# Editing a minibinder against the exosome component Rrp40

The target was Rrp40 from Nosematidae, possibly a single domain of it, a component of the RNA-processing exosome complex. The binding site took in its N-terminal strand and nearby sheet, a helical stretch rich in aromatic residues, and an exposed strand edge.

Target sequence: MRFVKLREVFPGDKIEEKLTKSLGIHKDRAYVHGVLCRVSNHLFVMSKTKRYTPFIDDLVIGRIQYVSGDFYRVDLGTTTGILPSLAFTNASKRNKPELKKDDYVFCKVEKVGVEPLLSCVGEGFGLIEGYVFGIEVWRSQWLYMSNRLFEVGQRYKFKMAVGVNGFVSIVGDNPESVREIYELINSNK

Starting binder, 64 residues: FDSEEDRDLFNQAFGANLQAFIFNNGIDEDGDISEEDYQKLSKDAYELFERIKSGERRIGLVEF

Backbone model:
Amino acid sequence: MRFVKLREVFPGDKIEEKLTKSLGIHKDRAYVHGVLCRVSNHLFVMSKTKRYTPFIDDLVIGRIQYVSGDFYRVDLGTTTGILPSLAFTNASKRNKPELKKDDYVFCKVEKVGVEPLLSCVGEGFGLIEGYVFGIEVWRSQWLYMSNRLFEVGQRYKFKMAVGVNGFVSIVGDNPESVREIYELINSNK
Amino acid sequence: FDSEEDRDLFNQAFGANLQAFIFNNGIDEDGDISEEDYQKLSKDAYELFERIKSGERRIGLVEF
């Protein structure tokens, strides 16, 4: 099966090939800047800049940059998202989260835009309690949707959240095991 | 597949596997992926899809 680079594409470009579409393509349109690639009948976009481009329903890890009574500004890497203080499970005006600057959160992208709208509503979203590491965006996309973590889970006891924006959080038995897990997920072996 | 969402989930997993294989093996333009490797990447994606659909695996959040 040959790996073929077809052409450069930009967000909004229509992908007219009648082939199976996957990474970086939604409803026959590219949503990232990159190179349109093909293997057999499978089309995907390899990002040219390796930067995270927010997309709806993405699960991300962000760092709190700014706190107000109504919202948080959250650093996602190359962009900043808005997380409403009421966008948490069981939140109300009388029961708001007490997140601080430099806290990490696991969120879903609700709307895209100049500043994506985020939500922490649902099981497992919200304040992250583990060690947070940066990884390449393509690796986060792979860990997000692969059996690699199951293989690591055969050797280690841990919890992990994977942000498709190139971050992971790890809760393990001790700092040494956390580093070993990070090394395993950040390697090709 | 039972739905468009199921097909998209499988396709996303398979696309992620293809991208990772290309990066991990340093495959250049016009490089070859063996049929054996291609079928393994497809099988692995299908297994992940089934784990997610069954509830055994959650996207983005794991515990072992």

All structures and binding outcomes here came from computation, and none was measured. Each trial edited the working design, meaning the best binder so far. Residues belong to the binder unless assigned to the target.

## Trial 1: E47→M

The predicted verdict on E47→M was an equivalent binder. In helix 2, glutamate and methionine alike only grazed target N147, which suggested that neither contributed much. The edit was not kept.

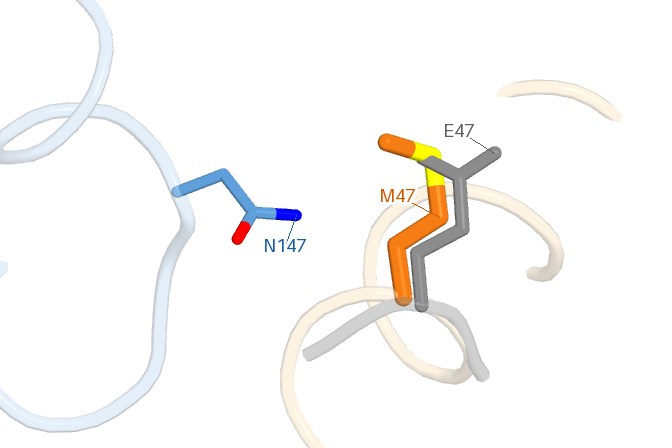
E47→M beside target N147, with the old side chain gray, the new one orange and the target blue. In every panel, a dashed line is a polar contact in that particular model; the description keeps to bonds found in a majority of the models.

## Trial 2: L9→Y and F64→Y

The model indicated that L9→Y with F64→Y weakened the interface, and both were discarded. L9 in helix 1 had rested on target M145, while F64 in strand 2 had nestled against target L149, F150, G153 and F158. A hydroxyl may have suited that nonpolar pocket poorly, but the variant could not be placed reliably, and either edit could have been responsible.

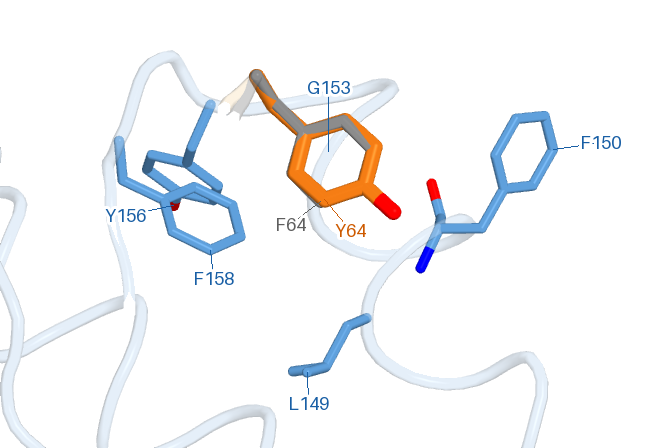
F64→Y among target L149, F150, G153, Y156 and F158.

## Trial 3: I33→A and V62→Y

With I33→A and V62→Y introduced, predicted affinity fell, so neither was kept. Both original residues had paired their backbones with target strands, I33 also touching target V39, and V62 target L149 and M160. Alanine may have removed useful packing, or tyrosine caused crowding, but no trustworthy structure emerged to settle it.

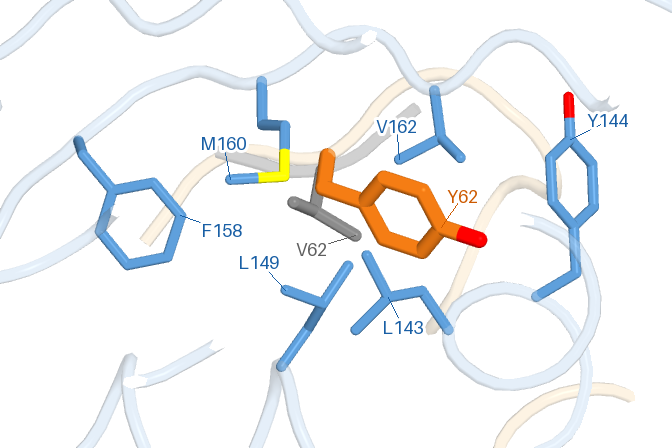
V62→Y near target L149, F158, M160 and V162.

## Trial 4: Q12→R and D32→V

With Q12→R and D32→V, the modelled binder appeared to bind more tightly, and both joined the working design. Q12 in helix 1 had only brushed the target, whereas the longer, positively charged arginine formed a salt bridge with target D58. Position 32 in strand 1 stayed marginal to target M1 and R2. The bridge was a plausible cause, although neither edit was tested alone.

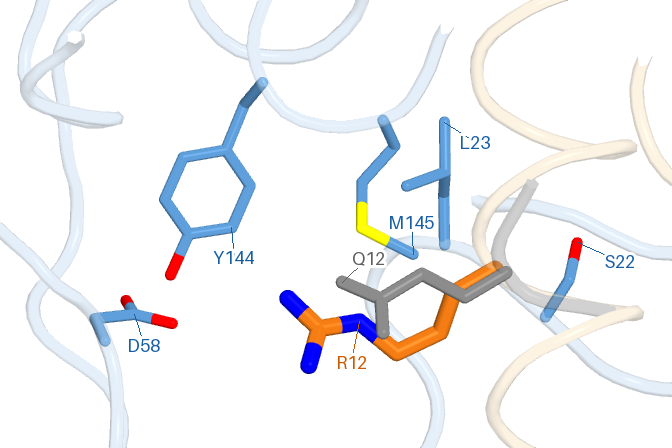
Q12→R near target S22, L23, D58 and M145.

## Trial 5: R58→K

R58→K was computed to be a probable wash, so arginine stayed. This loop residue traded a hydrogen bond to the backbone of target E123 for a salt bridge with its side chain, apparently an even exchange.

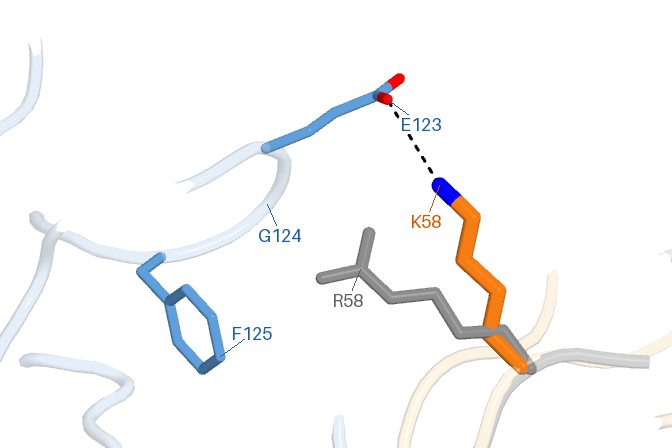
R58→K beside target E123, G124 and F125.

## Trial 6: L48→F

For L48→F, the predicted verdict was an improved binder, and the edit was kept. Both side chains lay against target M145 and S146 from helix 2, but the broader ring may have covered that surface more fully. Elsewhere, Q19 gained contact with target W138.

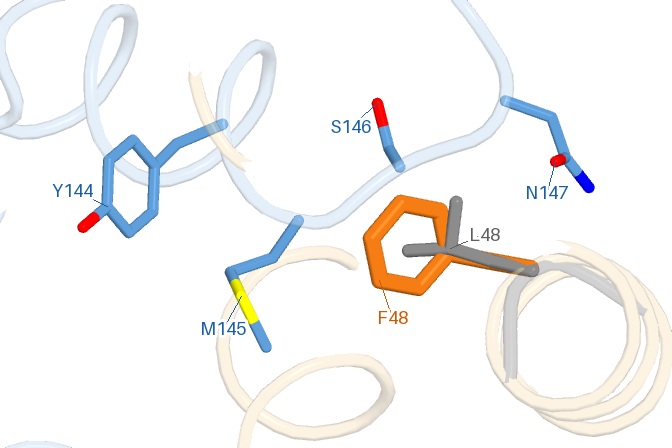
L48→F with target Y144, M145, S146 and N147.

## Trial 7: E29→D

According to the model, E29→D left the interface about as strong, and it was not adopted. The shorter loop residue still touched target K5 and added a hydrogen bond to its backbone, while D30 gained a backbone hydrogen bond to target R2. Such bonds may merely have replaced bonds to water.

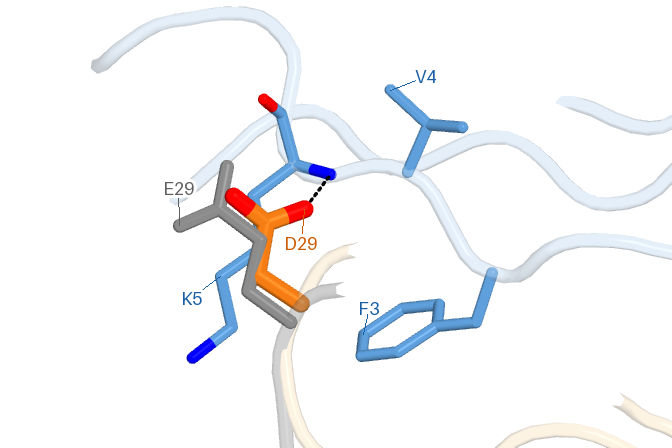
E29→D beside target F3, V4 and K5.

## Trial 8: I59→L

Once I59→L was introduced, predicted affinity rose, and leucine was carried forward. This loop position rested on target Y144 before and after, while F48 gained packing against that tyrosine and R57 a hydrogen bond to its backbone. Moving the side-chain branch outward perhaps let these neighbours settle more closely.

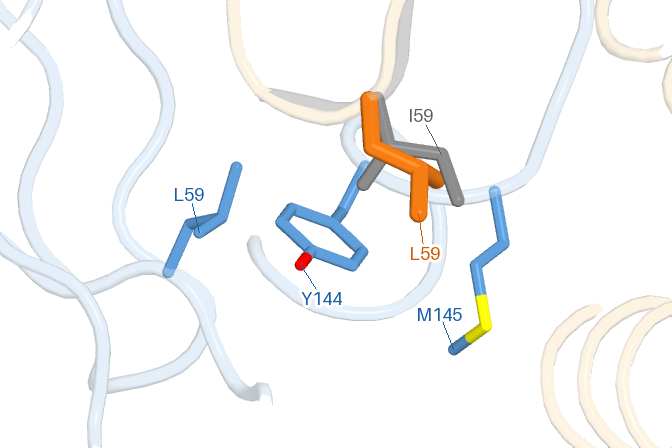
Binder I59→L near the target's L59, Y144 and M145.

## Trial 9: I22→Q and E29→N

I22→Q with E29→N was modelled as a probable impairment and was dropped. I22 in helix 1 had lain against target F3 and F44; glutamine kept the former but exchanged the latter for target M46. Asparagine at 29 largely withdrew from target K5, and D30 lost its backbone pairing with target F3. Polarity in an aromatic patch and lost charge beside a lysine were both plausible costs.

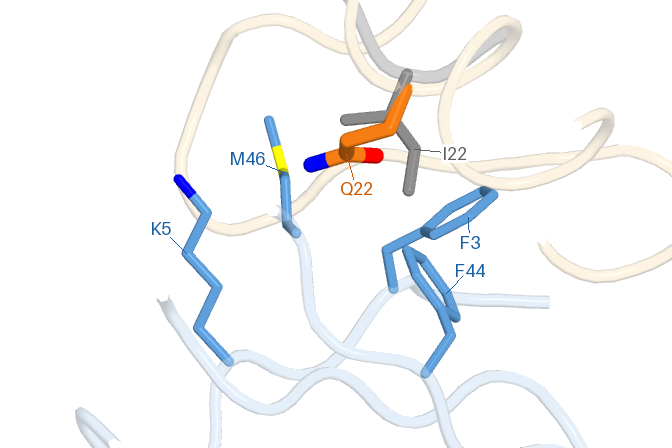
I22→Q among target F3, K5, F44 and M46.

## Trial 10: F48→L and E56→D

The predicted verdict on F48→L with E56→D was a greatly impaired binder, and neither was kept. Leucine still reached target M145 and S146 but not Y144, loop residue 56 lost its glancing contact with target F150, and the R12 salt bridge disappeared. Trial 6 pointed to the missing ring as one cause, though E56→D may have contributed.

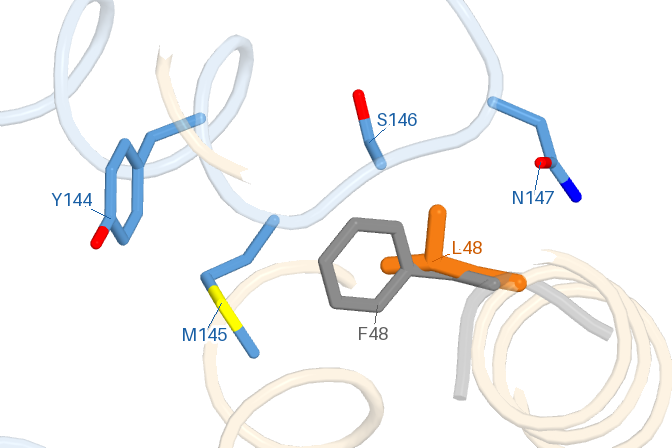
F48→L with target Y144, M145, S146 and N147.

## Trial 11: F14→Y and N17→D

In the model, F14→Y with N17→D weakened the interface severely, and both helix 1 edits were discarded. Position 14 still touched target H42, and aspartate turned a faint contact with target W142 into a hydrogen bond. However, R12 lost its bridge, and Q19 lost its packing on target W138 and hydrogen bond to target Q141. Partly burying a new charge or hydroxyl may have been costly.

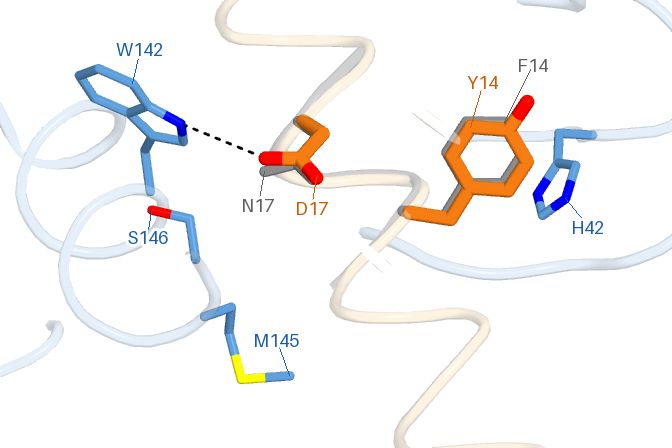
N17→D and F14→Y near target H42, W142, M145 and S146.

## Trial 12: G60→V

With G60→V introduced, predicted affinity fell sharply, so glycine stayed. Valine touched target L59, G124 and F125 but lost glycine's backbone hydrogen bond with target V162. The same R12 and Q19 contacts vanished too. The loop probably needed glycine's small size or conformational freedom to lead into strand 2.

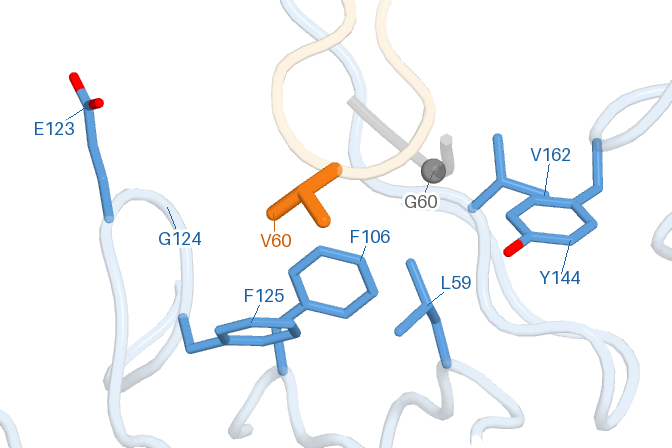
G60→V among target L59, G124, F125 and V162.

## Trial 13: V62→M

With V62→M, the modelled binder appeared to bind far less tightly, and valine was retained. Methionine preserved the backbone bond with target M160 and contact with target L149, but shifted its other packing from target M160 to V162. The R12 and Q19 contacts were again lost. Consistent with trial 3, this site seemed to favor a compact, strand-forming side chain.

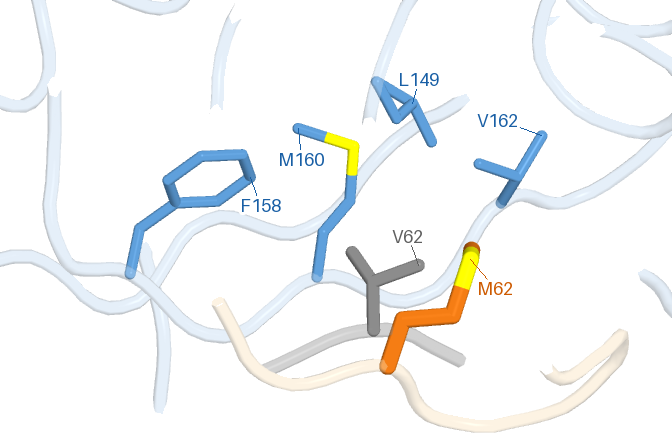
V62→M among target L149, F158, M160 and V162.

## Trial 14: A20→E and F23→L

A20→E with F23→L came out as a probable wash in the prediction and was not adopted. In helix 1, position 20 still met target W138 and W142, and position 23 target M46 and W138, while A16 gained contact with target W142. The R12 and Q19 contacts disappeared here too, so their loss alone was unlikely to explain the earlier large drops.

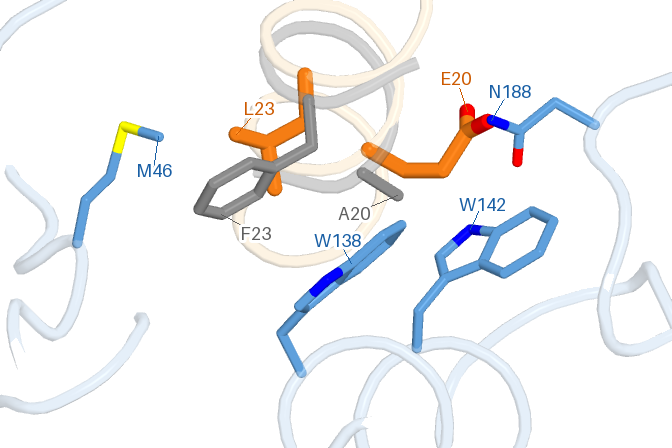
F23→L and A20→E near target M46, W138, W142 and N188.

## Trial 15: A20→V and Y38→H

For A20→V with Y38→H, the predicted verdict was a much poorer binder, and both were dropped. Valine kept alanine's contacts with target W138 and W142. In helix 2, Y38 had spanned target M1, V39 and S40, whereas the smaller histidine reached only the first. That lost coverage was a likely cost, although valine's weak preference for helices could also have mattered.

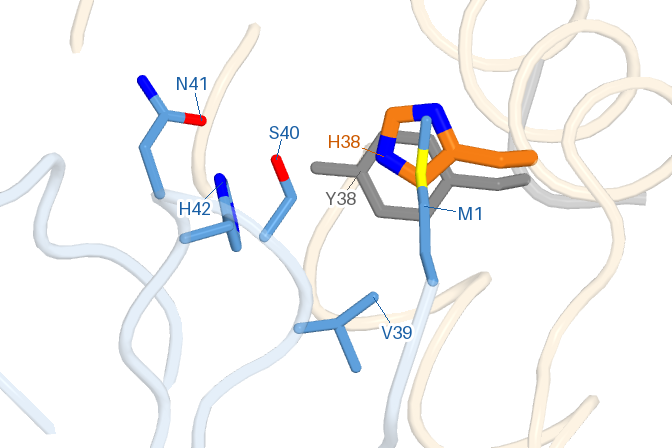
Y38→H beside target M1, V39, S40 and N41.

## Trial 16: D28→N and F48→R

The model showed D28→N with F48→R greatly weakening the interface, so neither was kept. Loop position 28 only skimmed target F3 either way. Arginine touched target M145 and hydrogen-bonded to the backbone of target Y144, but gave up the ring's packing on target Y144 and S146. Although not isolated, this change fitted a preference for phenylalanine at 48.

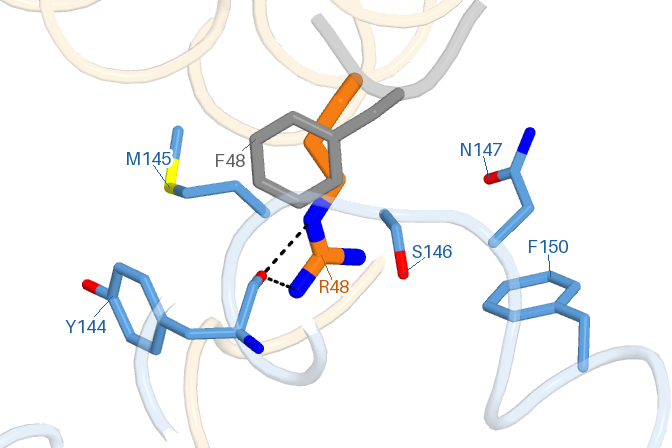
F48→R near target Y144, M145, S146 and N147.

## Trial 17: N24→M and E47→D

With N24→M and E47→D introduced, predicted affinity rose, and both were kept. Methionine in helix 1 retained asparagine's contacts with target W138 and N188 and also reached target W142, while position 47 still only grazed target N147. Added nonpolar packing may have outweighed losses elsewhere, including F48's contact with target Y144 and R51's hydrogen bond to target N147, but the edits were not separated.

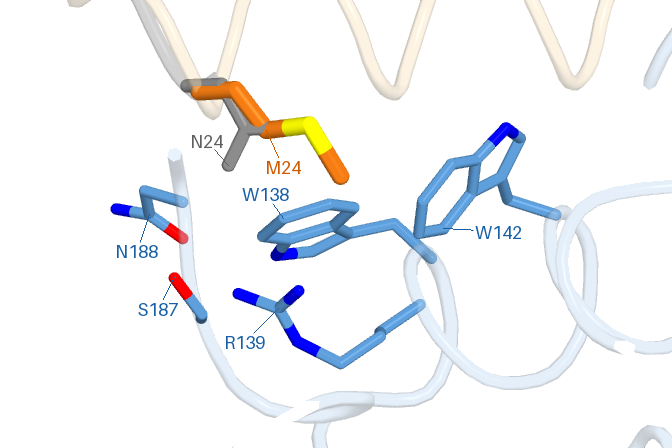
N24→M among target W138, W142 and N188.

## The final design

The best design carried Q12→R, N24→M, D32→V, E47→D, L48→F and I59→L. It was predicted to bind far better than the starting binder, with a confidently modelled interface.

Final sequence: FDSEEDRDLFNRAFGANLQAFIFMNGIDEDGVISEEDYQKLSKDAYDFFERIKSGERRLGLVEF

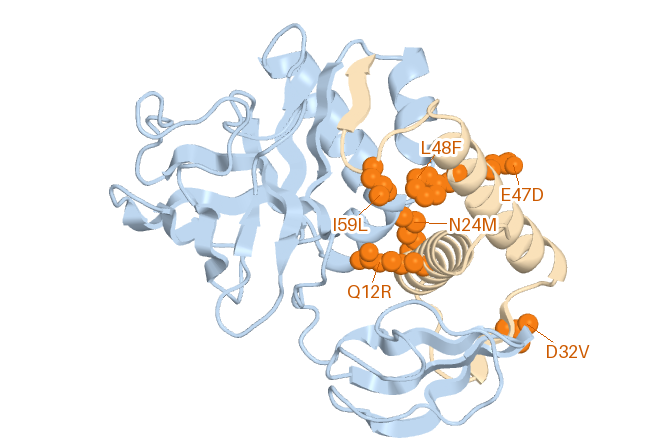
The final complex, with the target pale blue, the binder pale orange and the changed side chains as orange spheres.

## What this target wants from a binder

The predictions favored backbone pairing at both ends of the site: D30, G31 and I33 with target F3 and M1, and G60, V62 and F64 with target V162, M160 and F158. Glycine at 60 and compact valine at 62 were strongly preferred to the replacements tested alone.

Around target Y144 to S146, they favored phenylalanine at 48 and leucine at 59. Paired edits suggested, less firmly, a positive charge at 12 facing target D58, methionine at 24 against the target's tryptophans, nonpolar side chains at 22 and 64, and tyrosine at 38.

The predictions argued against extra bulk at 60 or 62 and, more tentatively, against shrinking the rings at 38 and 48 or putting polar groups at 22, 48 or 64. A new hydrogen bond or salt bridge did not by itself ensure better predicted binding.